# Designing a nanobody against a DUF4145 domain-containing protein

The target is a DUF4145 domain-containing protein from Rhizobiaceae.

Target sequence: MKNLQKRLSTIILLVNSTTAFADPAAKAAVIEELREISKIANLQPLNRRRLLAVLHLARSLETSLREVVDSNGIVVEAKKRNMGGYLSALADHAPPLVNYTVKHNCIRDVTKVRNRIAHTAGSYPQNDNLVEATAQAAYACLSLILR

Starting nanobody, numbered sequentially along its chain: QVQLQESGGGLVQAGGSLRLSCAASGSFSSSSELGWYRQAPGKEREFVAGIVSSRHTFYADSVKGRFTISRDNAKNTVYLQMNSLKPEDTAVYYCAVNIYIAPADFGSPPRQTYYWGQGTQVTVSS

Predicted starting complex, target first:
């Protein structure tokens, strides 16, 4: 989880400096969400730390995706107003605001991981490498959309 | 730098077919993402189709089932096969390449750079 902690300060700086958020309250909420990950750097047990890190990363990404979609005036159907729908809308935009590689990695390493742990009691990220993959996918996406 | 040259546009009757080609002067890398976009008069440029590999293709809903994107890496060329053409498909079609560089483990942001062709006119008469 060392690389995650290093990336958090960069992501927080990106969020703080960006003009991409349509709602200033959402910007503040994302910054608070990311700061929660810093507070759990030494949290025990490991399963609790891993679970919270993935959940905070996923919530930060989804809120940021929504805000970028909305600030660019991109219309997304109500039933598709979710992480996958936002990623698709941004990748299909002209010019694209994310690329297909980043979209695919976010679905695999953020969306699917979050959905698995959110719907099953006792389901946790199995190791720190999975949490780092989630963090890497989220970081790549946020770095593109929050410029 | 990558330079792109489209060809294959023209006038066609509704229901007909056209095949667009886009040749690149630079080499495509495995990290290159290729696409077709179009712009009708008075409208914004819109996504048509994209390809990362022969197994990873993407289409706008308006063209699914009618258009097929493909690539020939040996010739540095991307193609768009357009079947069952409609008057609504009338536009200037642009080839695009995105050179994507994933972030390093520590602090390097991802990079993406788009290169665009000059465009080729497709006109579908009713």
């Amino acid at each position: 989880m060392k690389n995650l902690q290093k990336r958090l300060s960069t992501i927080i700086l990106l969020v703080n400096s960006t003009t991409a958020f349509a709602d200033p309250a959402a910007k503040a909420a994302v910054i608070e969400e990311l700061r929660e990950i810093s507070k759990i750097a030494n949290l025990q047990p490991l399963n609790r730390r891993r679970l919270l890190a993935v959940l905070h990363l996923a919530r930060s990404l989804e809120t940021s995706l929504r805000e970028v979609v909305d600030s660019n005036g991109i219309v997304v159907e109500a039933k598709k107003r979710n992480m996958g729908g936002y990623l698709s809308a941004l990748a299909d935009h002209a010019p694209p605001l994310v690329n297909y590689t980043v979209k695919h990695n976010c679905i695999r390493d953020v969306t699917k991981v979050r959905n698995r742990i959110a719907h099953t009691a006792g389901s946790y990220p199995q190791n720190d490498n999975l949490v780092e993959a989630t963090a890497q996918a989220a970081y790549a996406c946020l770095s593109l959309i929050l410029r | 730098q990558v330079q792109l040259q489209e060809s294959g546009g023209g006038l066609v009757q509704a229901g007909g077919s056209l095949r667009l080609s886009c040749a690149a002067s630079g080499s495509f890398s495995s990290s290159s993402e290729l696409g077709w976009y179009r712009q009708a008069p008075g409208k914004e440029r819109e996504f048509v189709a994209g390809i990362v590999s022969s197994r990873h293709t993407f289409y706008a809903d308006s063209v699914k089932g009618r258009f097929t994107i493909s690539r020939d890496n040996a010739k540095n060329t991307v193609y768009l096969q357009m079947n069952s053409l409609k008057p609504e498909d009338t536009a200037v079609y642009y080839c695009a390449v995105n050179i994507y560089i994933a972030p390093a483990d520590f602090g390097s942001p991802p990079r993406q750079t788009y290169y665009w062709g000059q465009g080729t006119q497709v006109t579908v008469s009713s």

Nothing here is measured experimentally: structures and binding outcomes alike are computed predictions.

## Along CDR3

Q: Briefly: what does P110->A in the binder's CDR3 do to binding?

A: It is predicted to improve it. The proline rests against target S143 and L144. Alanine keeps L144 and reaches A140, while its backbone hydrogen-bonds to target S143 and R147. Removing the proline ring frees a backbone amide and loosens the chain, which may let it settle against the helix. This candidate becomes the reference, the best design so far, on which the next mutation is made.

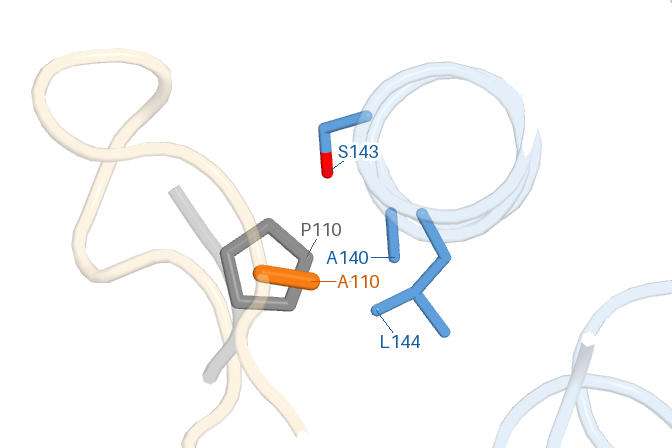
P110->A beside target A140, S143 and L144, with the old side chain gray, the new one orange and target residues blue. Dashes in these pictures mark polar contacts in a single prediction; the text goes by what most predictions agree on, which may be fewer bonds.

Q: Should the Y114->R candidate be considered a downgrade from the reference?

A: Yes, a large predicted downgrade. Binder Y114 lies against P96 in a target loop. Arginine still touches that proline and even hydrogen-bonds to its backbone. Aromatic rings stack well on proline, however, and a flexible, charged side chain is probably a poor substitute. The tyrosine stays.

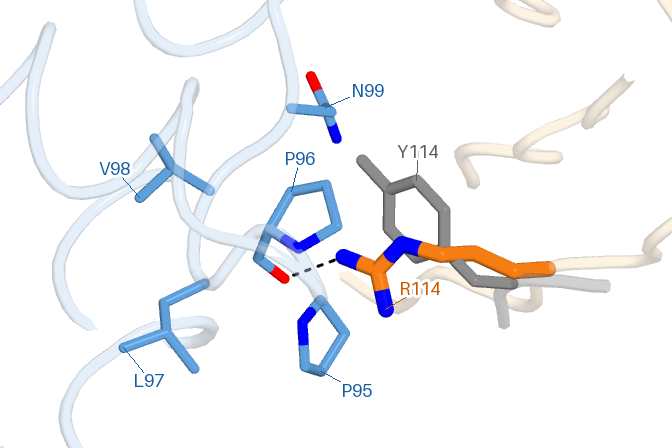
Y114->R beside the target loop from P95 to N99.

## CDR1

Q: How would you characterise the effect of E33->D on binding?

A: Unfavourable: predicted binding suffers. Binder E33 sits against target N99 and Y100, hydrogen-bonding to the backbone of target Y100 and T101 and to the T101 side chain. Aspartate keeps all of this, and new contacts appear elsewhere, including a salt bridge from binder D61 to target K80. The contacts therefore do not explain the loss, though the shorter acid may reach its partners less comfortably. E33 is kept.

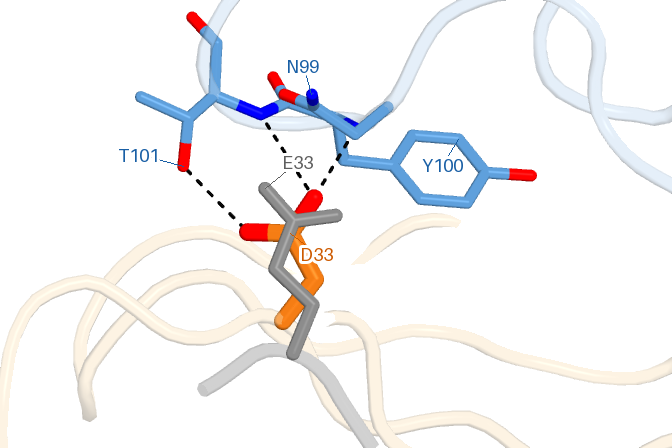
E33->D with target N99, Y100 and T101.

## Across CDR3

Q: Does R111->N leave binding unchanged?

A: Yes, essentially unchanged in the prediction. Binder R111 only grazes target L144 and R147. Asparagine removes a positive charge near R147 and hydrogen-bonds to it, and binder Q112 gains a bond to the backbone of target P96. These attractive features bring no clear benefit, so the mutation is not adopted.

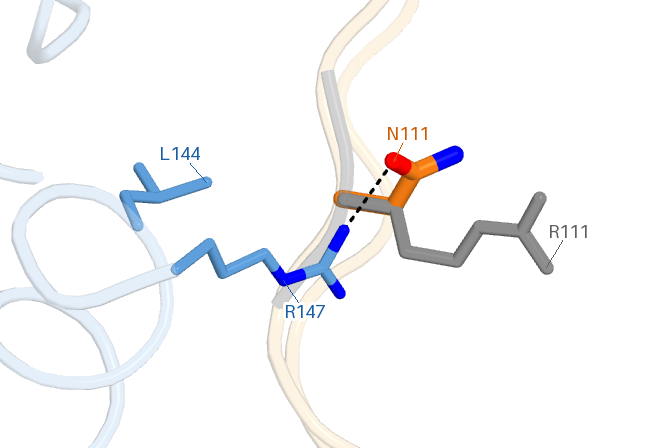
R111->N with target L144 and R147.

Q: Is the N98->E candidate an improvement over the reference?

A: No, it is predicted to be a step backward. Binder N98 hardly meets target N99, whereas glutamate leans on it and forms a hydrogen bond. Meanwhile, binder Q112 trades its bond to the N99 side chain for bonds to the target backbone, and binder Y100 loses contact with target T101. The longer, charged residue may be disturbing its neighbours. N98 stays.

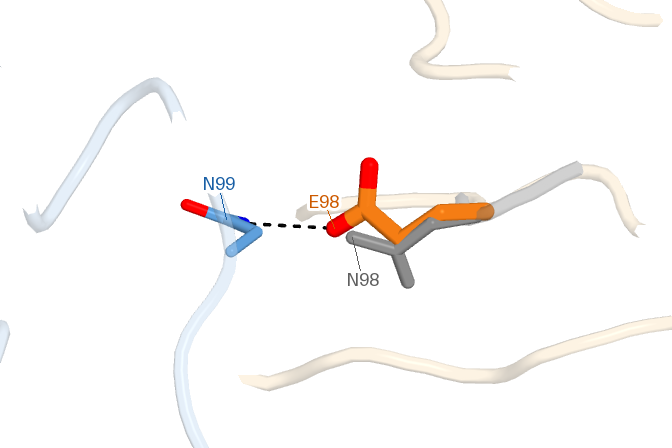
N98->E beside target N99.

Q: In brief, what does F106->P do to binding?

A: It improves modelled binding. In the reference, binder F106 merely brushes target N3 and R7. Proline nestles against target N3 and K6, and the binder backbone at both 106 and 108 gains hydrogen bonds to target Y139. Binder Q112 also bonds to the backbone of target P96. A smaller residue plausibly lets this turn approach the helices more closely. P106 joins A110 in the reference.

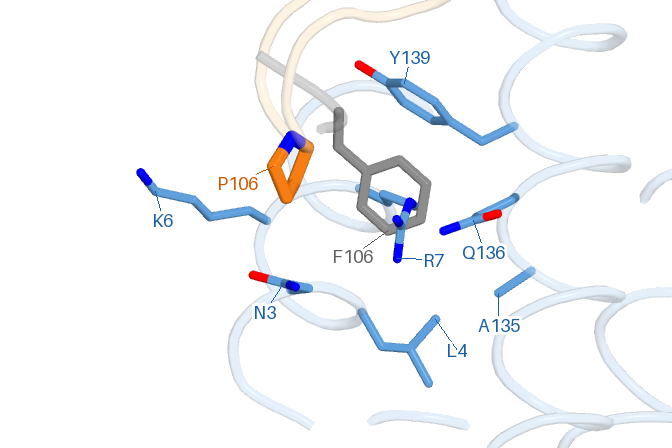
F106->P among target residues including N3, K6, R7 and Y139.

Q: Should we regard Y100->K, in the binder, as a downgrade?

A: Yes, and the predicted loss is large. Binder Y100 lies across target N99 and V102. Lysine replaces that packing with a hydrogen bond to target T101. Other contacts go too: binder V52 leaves target Y100, and binder P103 leaves target Y139 and A140. The broad ring seems to help seat the surrounding interface, and the reference keeps it.

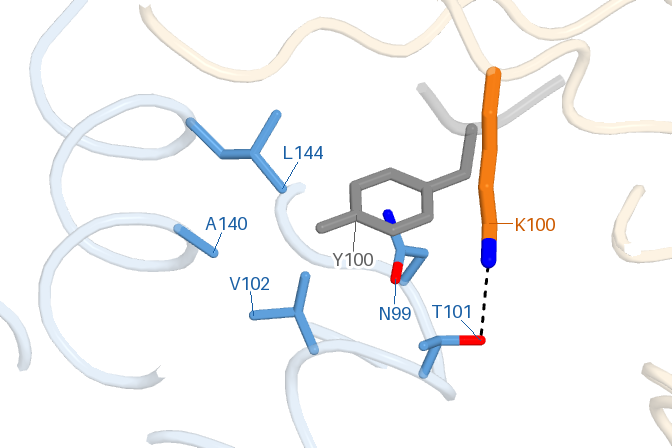
Binder Y100->K with target N99, T101, V102, A140 and L144.

## CDR2

Q: How would you describe the effect of F58->Y on binding?

A: Favourable: computed binding improves. Both rings sit against target Y100, so the aromatic pairing survives. The new hydrogen bonds are elsewhere, from binder Q112 and Y114 to the backbone of target N99 and P96, respectively. The added hydroxyl has no evident partner of its own, leaving the cause of the gain uncertain. Y58 is carried forward with P106 and A110.

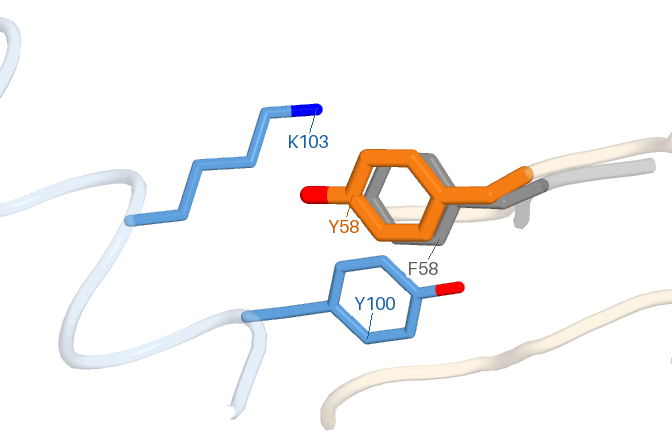
F58->Y beside target Y100 and K103.

## The base of CDR3

Q: With Y58 and P106 now in place, does Y114->R leave binding unchanged?

A: No, predicted binding again falls sharply. Here the tyrosine both touches target P96 and hydrogen-bonds to its backbone. Arginine does the same and also reaches target P95, but binder Q112 loses its contact with target V98 and its bond to the N99 backbone. The same result in two backgrounds suggests that this loop prefers a neutral ring to a long cation. Y114 remains.

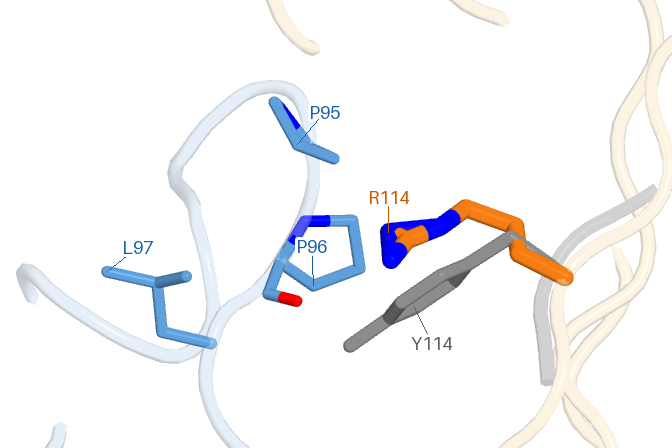
Y114->R with target P95, P96 and L97.

## The middle of CDR3 and the target helices

Q: Is the S108->E candidate an improvement over the reference?

A: No, it is predicted to be on par. Binder residue 108 hydrogen-bonds to target Y139 through its backbone, whether it is serine or glutamate. That probably explains why added length and charge matter so little. The reference keeps serine.

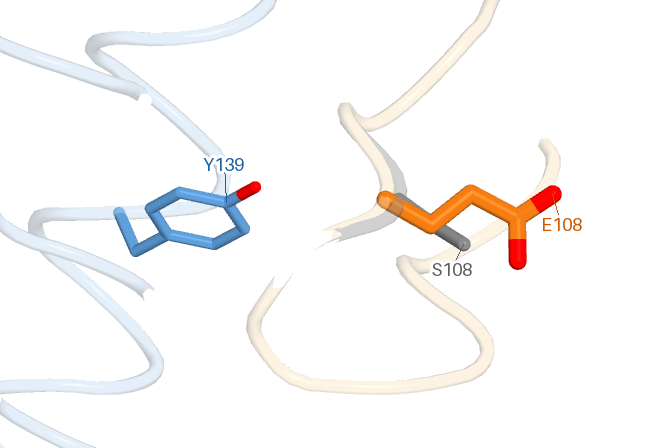
S108->E beside target Y139.

Q: Briefly: G107->D and binding?

A: No appreciable effect is predicted. Binder G107 skims target T10 and Y139, and aspartate adds only a glancing contact with target K6, without a salt bridge. The backbone bond from binder S108 to Y139 disappears at no clear cost, suggesting that it is dispensable. Glycine stays.

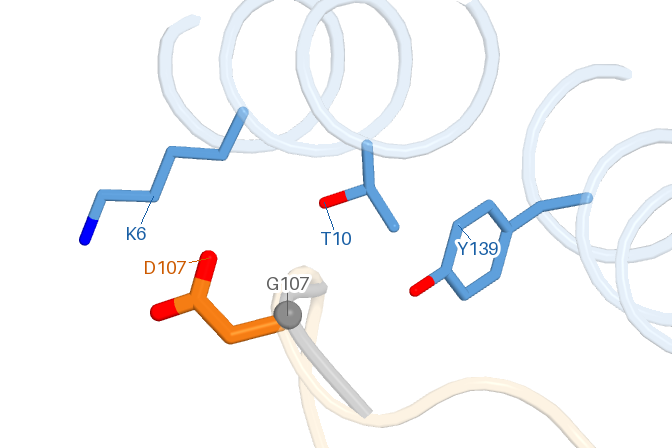
G107->D with target K6, T10 and Y139.

Q: Would you count the P109->K candidate as a downgrade?

A: No, the prediction is essentially a lateral move. Binder P109 rests on target R147, while lysine lies against target L14 and S143. Binder R111 also ceases to crowd the similarly charged R147. One set of contacts seems about as useful as the other, and the reference is unchanged.

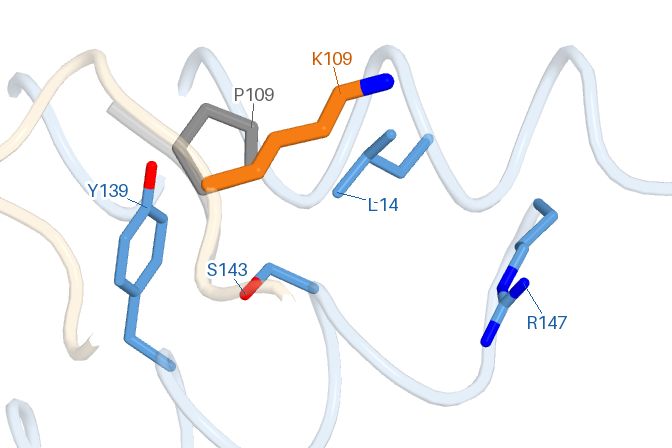
P109->K with target L14, Y139, S143 and R147.

Q: How should we characterise the effect of A110->Y?

A: Unfavourable: binding is expected to weaken. Tyrosine keeps alanine's contacts with target A140, S143 and L144, touches Y139 and hydrogen-bonds to Q136. Binder G107 gains backbone bonds as well. Yet the backbone bond to target R147 is lost, binder P103 leaves target Y139 and A140, and binder P106 leaves target K6. The large ring probably wins its contacts by displacing its neighbours. Alanine is retained.

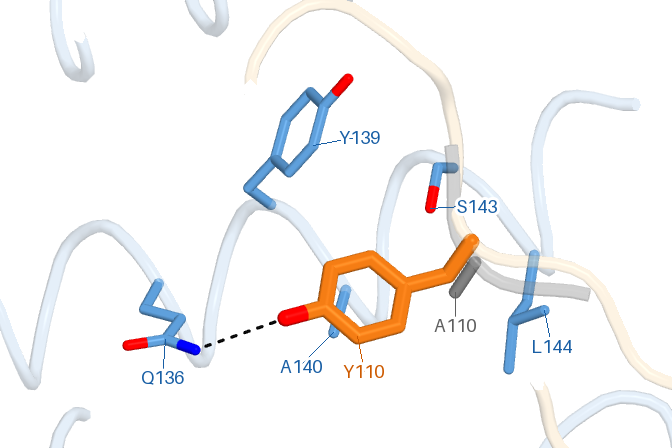
A110->Y with target Q136, Y139, A140, S143 and L144.

Q: Does P103->S leave binding unchanged?

A: No, computed binding goes down. Binder P103 fits against target Y139 and A140, whereas serine scarcely reaches Y139. Nearby contacts rearrange, with binder A110 losing target L144 and binder Y100 shifting from target T101 to L144. Proline's nonpolar surface, its rigidity or both may be what this patch needs, and P103 stays.

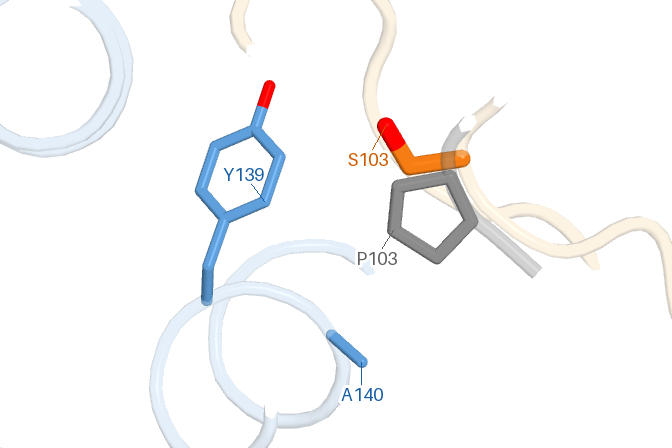
P103->S beside target Y139 and A140.

## Back to CDR2

Q: Does the S54->P candidate improve on the reference?

A: No, predicted binding is about level. Neither residue at binder position 54 makes lasting contact with the target, which fits the result. Curiously, binder Y114 loses its contacts with target P96 without a penalty, so stacking there cannot be assumed to explain fully why arginine does poorly at 114. Serine is kept.

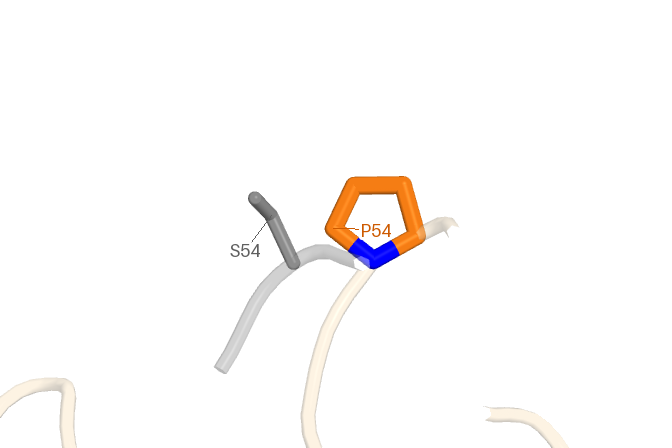
S54->P, with no target residue near enough to be drawn.

## The first half of CDR3

Q: What does P106->A do to binding?

A: Essentially nothing, by prediction. Alanine gives up proline's contact with target R7 but keeps N3, K6 and the backbone bond to Y139. The earlier gain over phenylalanine therefore seems to come from compactness more than from the proline ring itself. The reference retains P106.

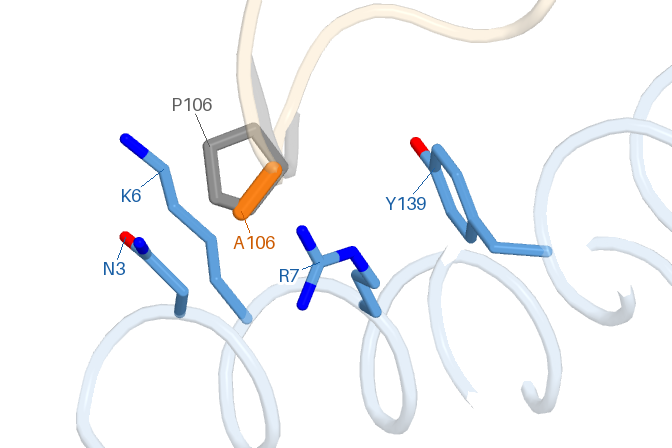
P106->A with target N3, K6, R7 and Y139.

Q: Should Y100->N, in the binder, be considered a downgrade?

A: Yes, a steep one in predicted binding. The tyrosine spans target N99, T101 and V102, while asparagine offers only a hydrogen bond to N99. Binder P103 loses target A140, and binder Q112 loses its hold on target L97 and V98. As with lysine, a polar contact apparently cannot replace the ring's broad surface. Tyrosine stays.

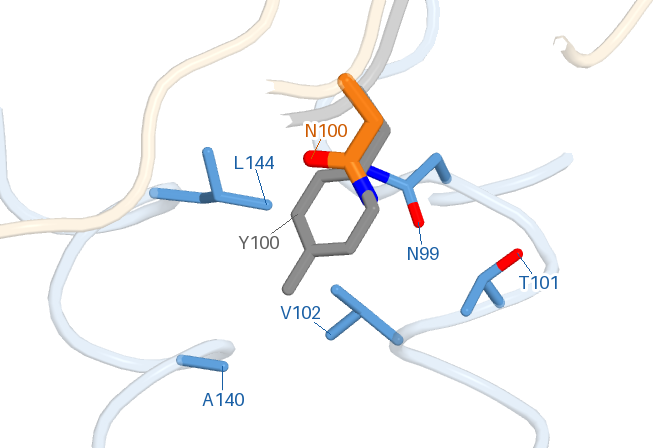
Binder Y100->N with target N99, T101, V102, A140 and L144.

## The whole interface

The best design overall is F58->Y/F106->P/P110->A. It is predicted to bind far better than the starting nanobody, and its interface is modelled with confidence.

Final sequence: QVQLQESGGGLVQAGGSLRLSCAASGSFSSSSELGWYRQAPGKEREFVAGIVSSRHTYYADSVKGRFTISRDNAKNTVYLQMNSLKPEDTAVYYCAVNIYIAPADPGSPARQTYYWGQGTQVTVSS

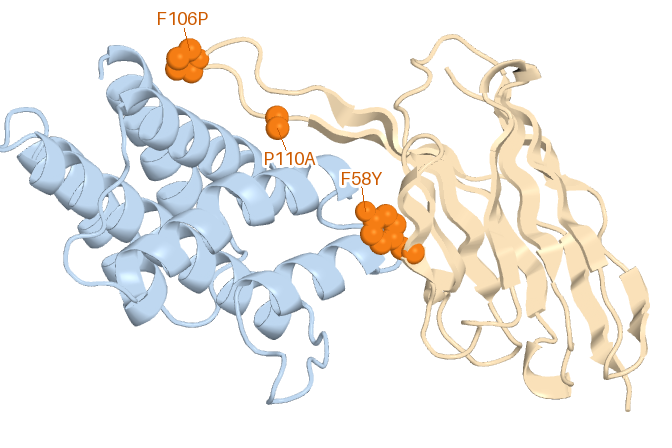
The final complex, with the target pale blue, the binder pale orange and the side chains changed by F58->Y/F106->P/P110->A as orange spheres.

What, then, does this target want from a binder? Along the target stretch from P96 to V102, the predictions favour aromatic surfaces and well-placed hydrogen bonds. The tyrosines at binder 100 and 114 are the costliest to replace among the positions tried. Tyrosine is also preferred to phenylalanine at 58, and glutamate to aspartate at 33. Binder Q112, V52 and framework residues Y37, R45, F47 and W116 contact this stretch or the residues just before it, but their preferences are untested.

Against the target helices bearing N3 to R7 and Y139 to L144, the predictions favour compact, nonpolar binder residues: proline at 103, proline or alanine at 106, and alanine at 110. At 106 and 110, these choices appear to let the backbone do the hydrogen bonding. Binder positions 54, 107, 108, 109 and 111 each tolerate the one substitution tried, without clear gain.

The predictions argue against lysine or asparagine at binder 100, arginine at 114, glutamate at 98, serine at 103 and a bulky ring at 110. Several of these add a hydrogen bond and still lower predicted binding, so a new bond is best judged together with the packing it may disturb.